# Design review: a minibinder for a Rothia DUF6318 domain-containing protein

The starting design is a 69-residue minibinder with an N-terminal loop and two helices, set against a DUF6318 domain-containing protein from Rothia. Its first helix supplies most of the interface.

Target sequence: MAFESFNTSAGTYVPANAEHPAQNVPVPIKTENMGKNSIAGFYDTIGYLNAALNYLLATGDTNPLEVITINPEFTKALLLFTDETGESQAAKSWYVSPQATLSLTSRMPTAVNDYRKDWRYTLDISLGEQQVVNSQASAIPAEQQKFHYAGTIQGTFEKEAWSLTLTVRDQQSTAGASPS

Starting binder: QLLRNFSKESYDLIRQIRSVKVQLAPLMLAGEQNSPEAIGLRKELERLEAALKVSVAKDRAAEAAEDAQ

The predicted pose of the binder on its target:
């Protein structure tokens, strides 16, 4: 996904390592196209989602993801990767090298009607090799490092915005087991 | 009340909760929230979070007792 709209005014980006969480992570910003009922508007909204997901994995901050409307089941699942609730909220944690890569697997979306388009996608989530929990670095087991999903993004355009519904059709994961 | 330090017991529970969430998230993304594995992980998460509440309350009481000296 190509997406270039970021606010970097917080300062110079510093990647996470075992000693520090990421600092000054670029904040994705909506593009003008995202308010348009067009293929470019749908594409940019999906690109924003990928940027907001990487921001979530890097910072635990849900604010950019909340800027666009996404089906709650998908959002709820994504939040579990970084969720710090209840008594564990004070135990700061981060992934050292997280990355999400959302890819569109067809050249063009399918137009369902004037306000709805469908696009096939893959999502690859890598948590990296290390995480930190309360100042203690630990290895992430290999079977919990990478996840692959394929499915369809259904976009609906209403009131100058796209709302996204992501469904998973196929899932391949090393989490908990080595599939064959 | 703010807690300055977690006991070892509380830290161990926090790490276990993190591991359960990382195992549960992929199942939830795949729409397998009603699988036996996902149901078991959610039950384990509830148990661990309840245990953490108790452990942190003990930590807070110990800090309050030390501060009163």
């Amino acid at each position: 996904m190509a997406f270039e709209s970021f606010n970097t005014s917080a300062g110079t980006y510093v990647p996470a390592n075992a000693e520090h969480p990421a600092q000054n992570v670029p904040v994705p910003i909506k593009t003008e196209n995202m308010g348009k009922n067009s293929i470019a508007g749908f594409y940019d909204t999906i690109g924003y989602l990928n940027a907001a997901l990487n921001y979530l994995l890097a910072t635990g901050d849900t604010n950019p993801l909340e800027v666009i409307t996404i089906n709650p089941e998908f959002t709820k699942a994504l939040l579990l990767f970084t969720d710090e609730t209840g008594e564990s909220q004070a135990a700061k944690s981060w992934y050292v090298s997280p990355q999400a890569t959302l890819s569109l697997t067809s050249r063009m979306p399918t137009a369902v009607n004037d306000y709805r388009k469908d696009w096939r996608y893959t999502l690859d989530i890598s948590l990296g090799e290390q995480q930190v929990v309360n100042s203690q670095a630990s290895a992430i087991p290999a079977e919990q490092q990478k996840f692959h999903y394929a499915g369809t993004i259904q976009g609906t355009f209403e009131k100058e915005a796209w709302s996204l519904t992501l469904t998973v059709r196929d899932q391949q994961s090393t989490a908990g087991a080595s599939p064959s | 009340q703010l807690l300055r330090n977690f006991s070892k017991e509380s830290y161990d529970l926090i790490r276990q909760i993190r591991s359960v969430k990382v195992q549960l998230a992929p199942l939830m993304l795949a729409g397998e929230q009603n699988s036996p594995e996902a149901i078991g992980l959610r039950k384990e998460l509830e148990r661990l979070e309840a245990a953490l509440k108790v452990s942190v309350a003990k930590d807070r009481a110990a800090e309050a007792a030390e501060d009163a000296q």

Binder Leu24, Ala25, Met28 and Leu29 lie along a largely nonpolar target helix containing Ala77, Leu80 and Phe81, while binder Ile14 and Arg15 meet target Val133. Binder Arg18, Lys21 and Arg60 form salt bridges with target Glu84, Asp83 and Glu87, respectively.

All structures and outcomes here come from computer prediction, not measurement. Each variant is made from the running best, initially the starting design, and compared with it.

1. Lys21Leu replaces a lysine that forms a salt bridge with target Asp83 and a hydrogen bond to its backbone. Predicted affinity falls sharply, and the mutation is dropped. Leucine rests against target Leu80 but can make neither polar interaction, which probably accounts for the loss.

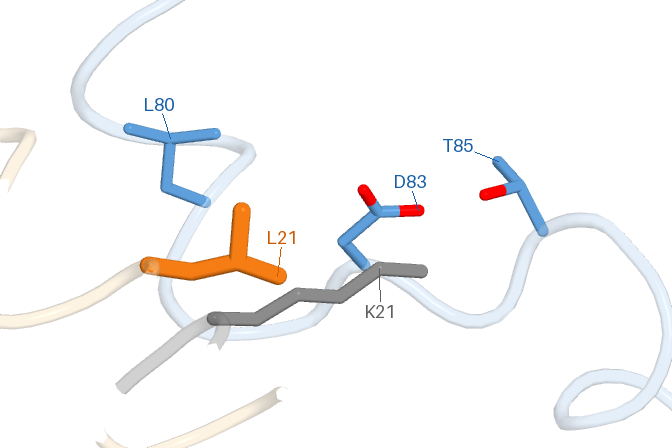
Lys21Leu near target Leu80, Asp83 and Thr85, with the old side chain gray, the new one orange and target residues blue. In every panel, a dashed line is a polar contact in that particular model; a bond that most other predictions lack is treated as absent in the text.

2. Tyr11Gln changes a first-helix tyrosine that only grazes target Asn134. The predicted effect is positive, and this becomes the running best. Glutamine lightly contacts target Val133, Asn134 and Gln136. A flexible amide may suit this polar edge better than a bulky ring, though such faint contacts do not settle the reason.

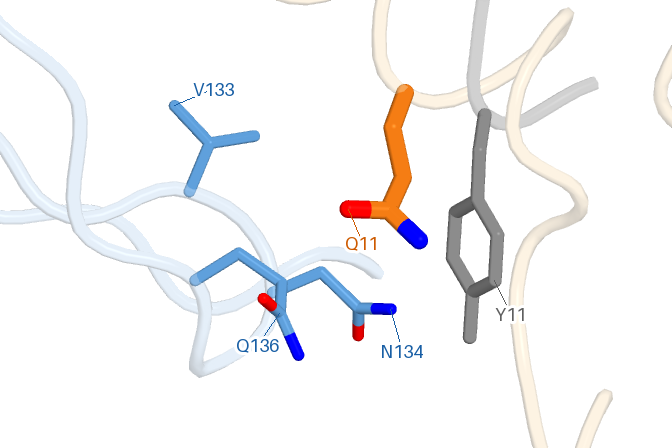
Tyr11Gln beside target Val133, Asn134 and Gln136.

3. Met28Leu alters a first-helix residue lying against target Ala77 and Leu80. Predicted affinity is essentially unchanged, so methionine stays. Leucine keeps both contacts, suggesting that either nonpolar side chain can cover this patch.

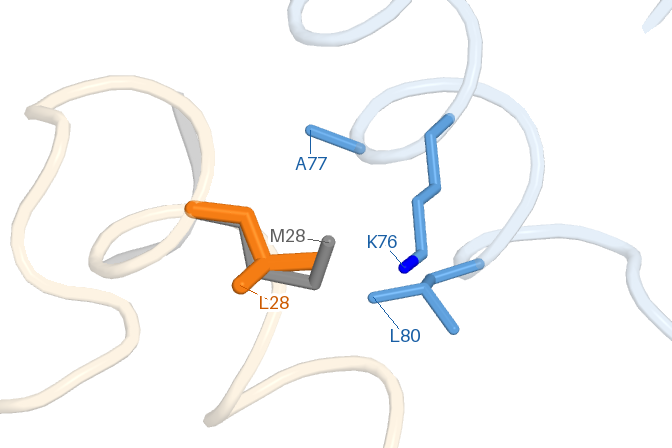
Met28Leu with target Lys76, Ala77 and Leu80.

4. Ala25Leu enlarges a first-helix side chain that touches target Leu80 and Phe81. The result is a large predicted loss, and alanine is retained. Leucine reaches target Ala77, Phe81 and Tyr149, but the binder shifts, and its distant Phe6 leaves target Ala90 and Ala91 for Val133 and Gln136. There seems to be too little room for leucine in the original pose.

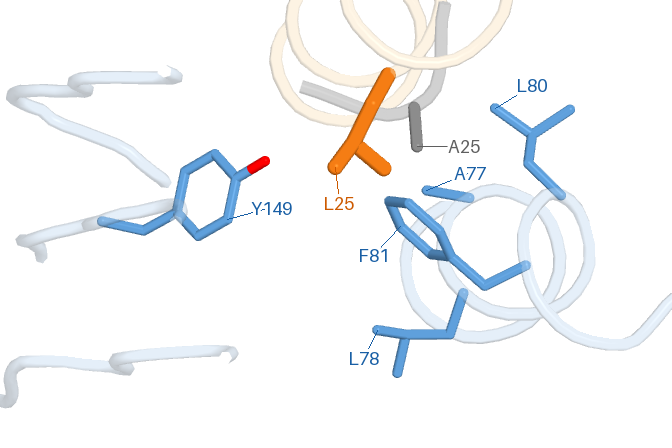
Ala25Leu among target Ala77, Leu80, Phe81 and Tyr149.

5. Pro26Arg replaces a first-helix proline in contact with target Phe147 and Tyr149. Predicted affinity rises, and the mutation is carried forward. Arginine still meets Phe147, and its backbone now hydrogen bonds to Tyr149. Binder Leu29 also gains contact with target Phe81, and binder Glu32 hydrogen bonds to target Gln171. Proline lacks a backbone NH and can distort a helix, so its removal may be what helps.

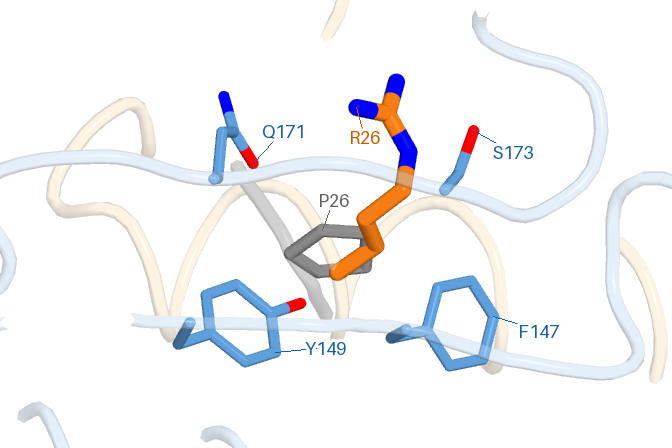
Pro26Arg near target Phe147, Tyr149 and Gln171.

6. Arg15Lys and Lys21Gly together change the first-helix arginine on target Val133 and the lysine that touches target Leu80 and pairs with Asp83. The predicted effect is strongly negative, and neither is kept. Lys15 still meets Val133, but Gly21 gives up the Asp83 interactions, and binder Met28 loses Leu80. Variant 1 makes position 21 the likelier cause, and glycine also tends to weaken helices, but the two mutations are not separated here.

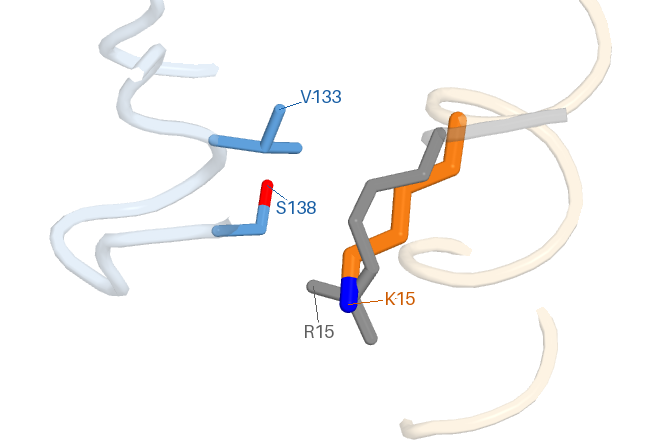
Arg15Lys beside target Val133 and Ser138.

7. Arg15Leu and Arg60Asn replace the arginine on target Val133 and the second-helix arginine paired with target Glu87. The combination is predicted to be harmless but no better, so the running best stands. Leu15 contacts target Val133 and Ser138, while Asn60 has no steady partner. The salt bridge may be dispensable, or a gain at position 15 may offset its loss.

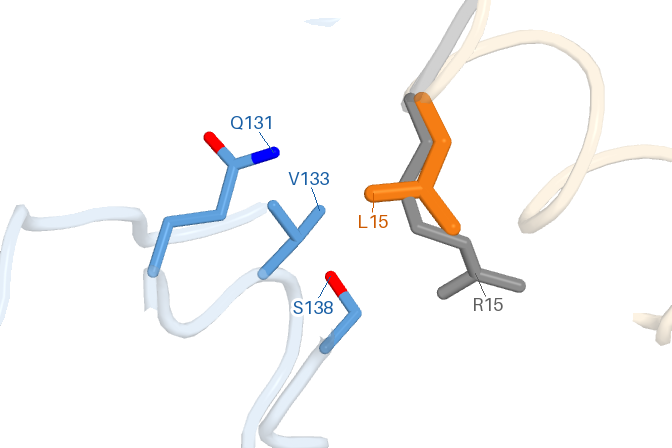
Arg15Leu with target Gln131, Val133 and Ser138.

8. Ile14Met swaps a branched first-helix side chain that touches target Ser88 and Val133. There is no clear predicted gain or loss, and isoleucine remains. Methionine lies against target Asn134 instead, which suggests some freedom in how this space is filled.

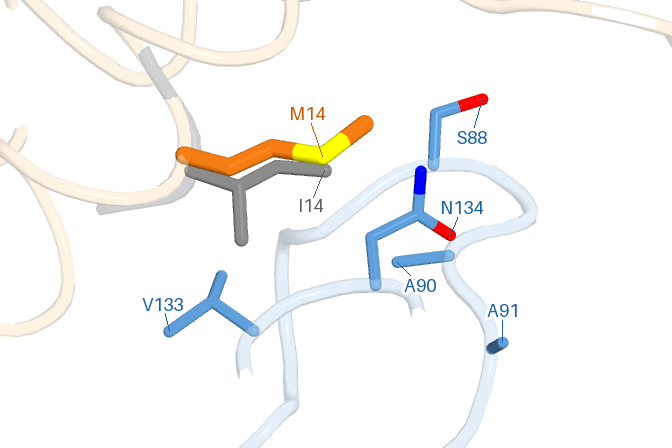
Ile14Met near target Ser88, Val133 and Asn134.

9. Phe6Ile and Arg15Ile change a loop residue touching target Ala90, Ala91 and Asn134, and the helix residue on target Val133. Together they give a predicted gain, and both enter the running best. Ile6 keeps only Asn134, and Ile15 stays on Val133. In the binder's loop, Leu2 now meets Ala91, and Leu3 rests on Ala90 with a hydrogen bond between their backbones. The new loop contacts, a better nonpolar match to valine, or both could be responsible, so neither mutation can be credited alone.

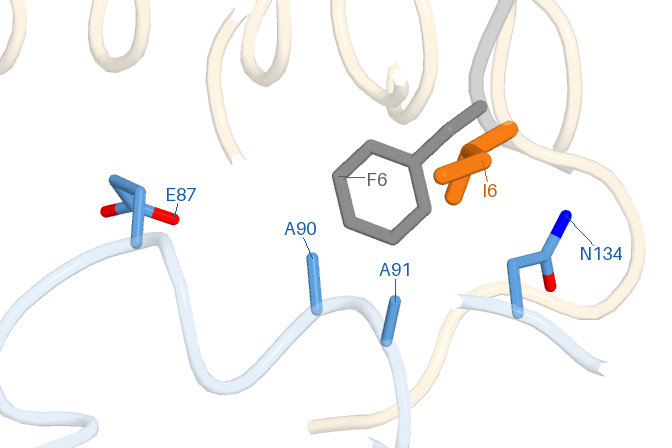
Phe6Ile with target Ala90, Ala91 and Asn134.

10. Gln1Val alters the binder's first residue, which brushes target Gln89 and Ala90. The predicted effect is neutral, and glutamine stays. Valine makes the same faint contacts, so this end of the chain probably contributes little.

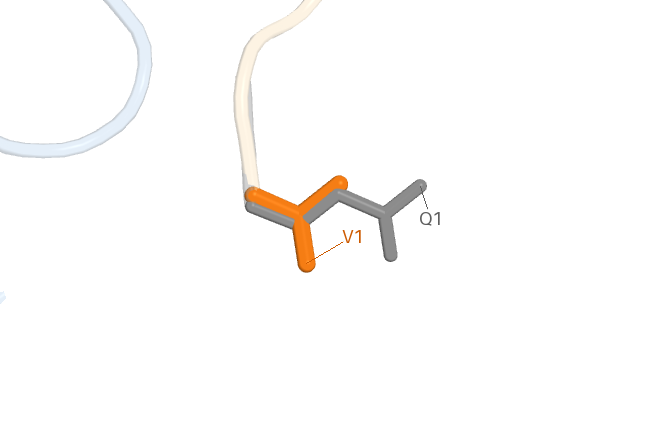
Gln1Val, with no target residue close enough to be drawn.

11. Ala25Tyr puts an aromatic ring in place of the methyl group against target Leu80 and Phe81. It is predicted to be very harmful and is discarded. Tyrosine reaches target Ala77, Leu78, Phe81, Ile125 and Phe147, but binder Lys21 loses its packing and backbone hydrogen bond with target Asp83, and binder Val22 loses Phe81. As with leucine, bulk here appears to disturb the fit elsewhere, outweighing the added contacts.

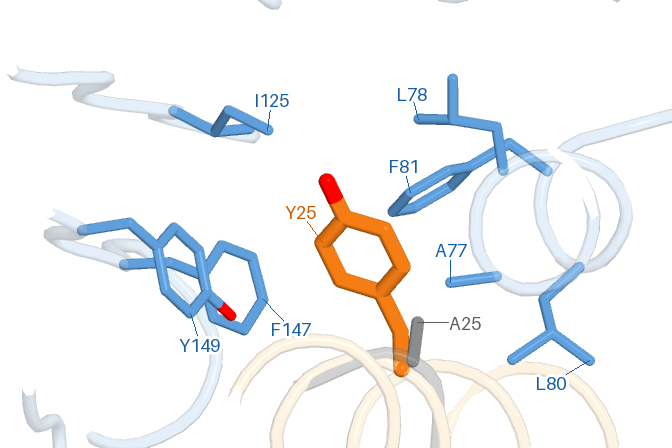
Ala25Tyr among target Ala77, Leu78, Phe81, Ile125 and Phe147.

12. Ala30Tyr enlarges a first-helix residue that only just reaches target Tyr149 and Val168. Predicted affinity holds about level, and the mutation is not adopted. Tyrosine lies against both residues and hydrogen bonds to the backbone of target His148, while the bond from binder Arg26 to Tyr149 disappears. These changes may cancel out.

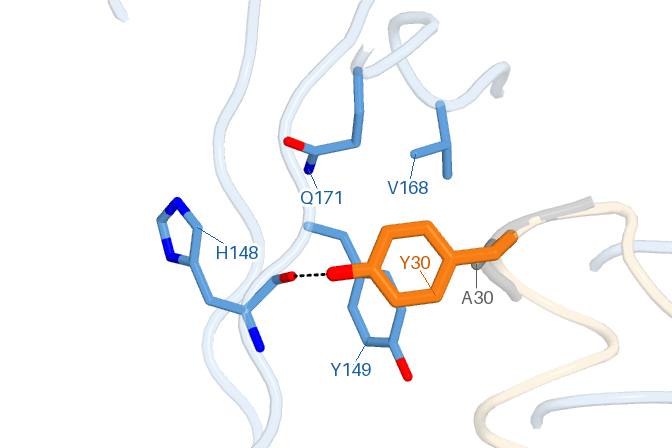
Ala30Tyr beside target His148, Tyr149 and Val168.

13. Leu2Pro replaces a loop leucine resting on target Ala91 and Lys92. The prediction hardly moves, so leucine is kept. Proline skims target Gln89 and Ala90, and binder Ile6 takes over from Leu3 against Ala90. The loop seems to have more than one workable arrangement.

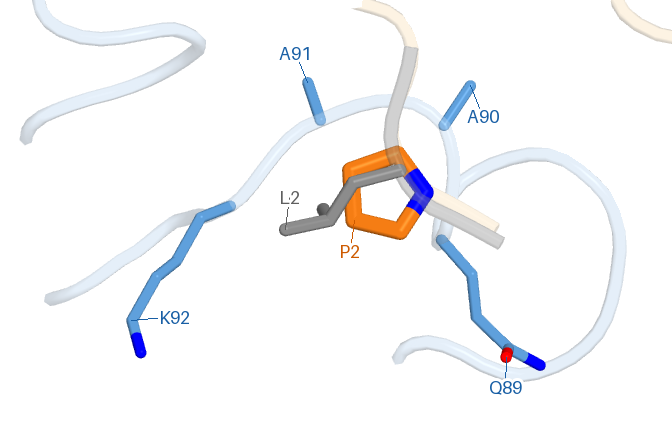
Leu2Pro near target Gln89, Ala90, Ala91 and Lys92.

14. Arg60Lys exchanges the second-helix partner of target Glu87 for another basic residue. The swap is predicted to be harmless, with no gain, and arginine stays. Lysine preserves the salt bridge, a plausible reason for the similar result.

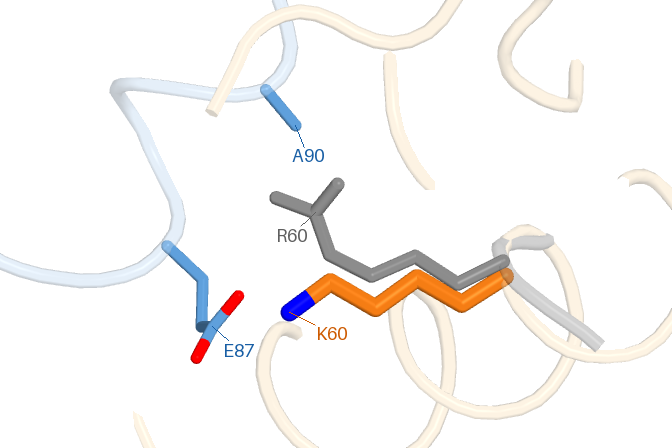
Arg60Lys with target Glu87 and Ala90.

15. Leu52Met and Lys53Arg change second-helix neighbours that both touch target Glu87. Predicted affinity is about the same, and neither is carried forward. Both new side chains still meet Glu87, although binder Ile14 loses target Ser88. Each mutation conserves the chemistry of its position, which may be why little changes.

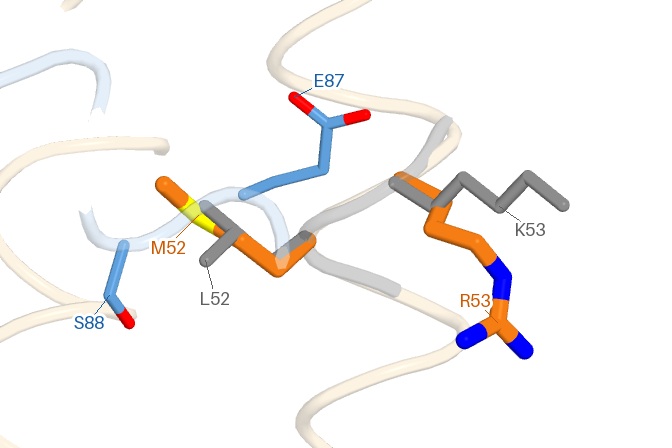
Leu52Met and Lys53Arg beside target Glu87 and Ser88.

16. Arg26Ala shortens the residue that contacts target Phe147 and bonds through its backbone to target Tyr149. The predicted effect is negligible, and the running best keeps arginine. Alanine retains both interactions, supporting the inference that the predicted gain in variant 5 comes from removing proline rather than adding a long, charged side chain.

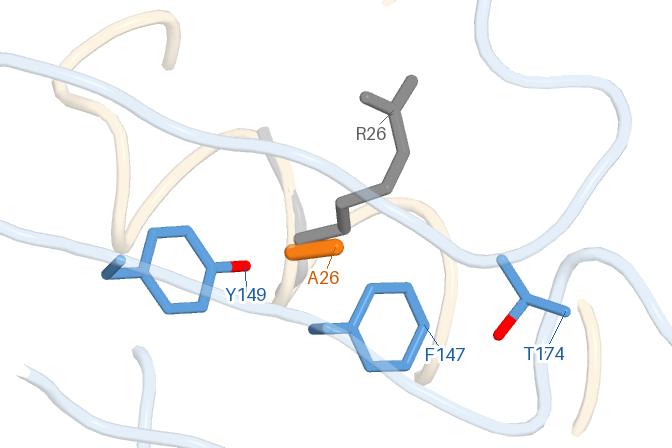
Arg26Ala near target Phe147, Tyr149 and Thr174.

17. Lys53Gly removes a second-helix side chain lying against target Glu87. Predicted affinity neither rises nor falls appreciably, and lysine remains. Glycine scarcely reaches Glu87, so that contact is probably a minor one.

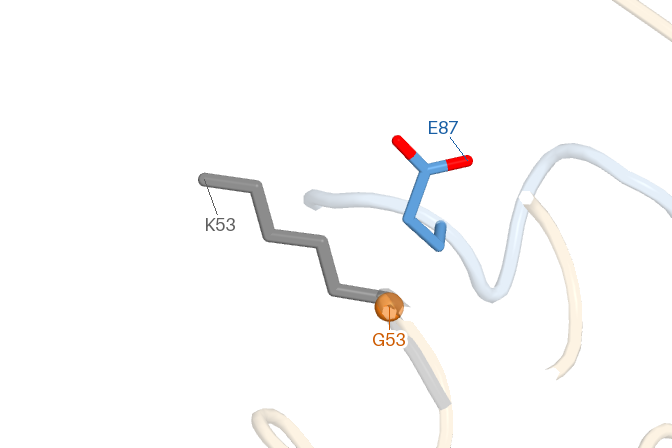
Lys53Gly with target Glu87.

The best design overall is variant 9, which carries Phe6Ile, Tyr11Gln, Arg15Ile and Pro26Arg. It shows a large predicted gain over the start, and its interface is modelled with confidence.

Final binder: QLLRNISKESQDLIIQIRSVKVQLARLMLAGEQNSPEAIGLRKELERLEAALKVSVAKDRAAEAAEDAQ

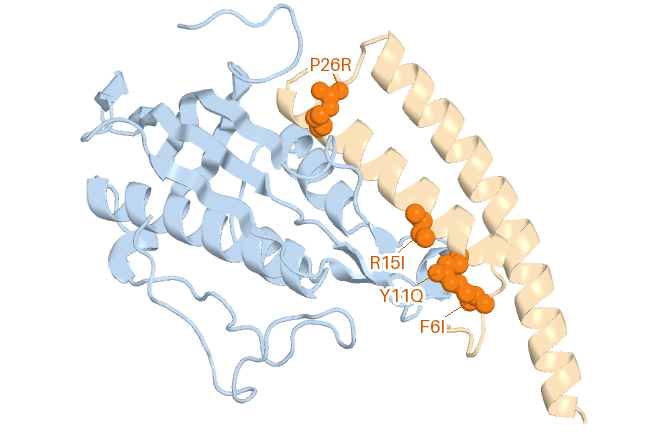
The final complex, with the target pale blue, the binder pale orange and side chains that differ from the start as orange spheres.

The predictions favor a binder whose first helix fits closely against the target helix around Leu80 and Phe81. The clearest preferences are lysine at binder position 21, paired with target Asp83, and a small residue, alanine, at 25. Nonpolar binder residues at 22, 24, 28 and 29 surround this core, with methionine or leucine acceptable at 28 and the others untested. Position 26 takes arginine or alanine, either of which allows the backbone hydrogen bond to target Tyr149.

Near target Val133 and Asn134, the predictions favor glutamine over tyrosine at binder position 11 and isoleucines at 6 and 15 as a pair, and they accept isoleucine or methionine at 14. The binder's first two residues and its second-helix contacts with target Glu87 tolerate the mutations tried. The changes to avoid, on these predictions, are removing the lysine at 21, adding bulk at 25 and placing proline at 26.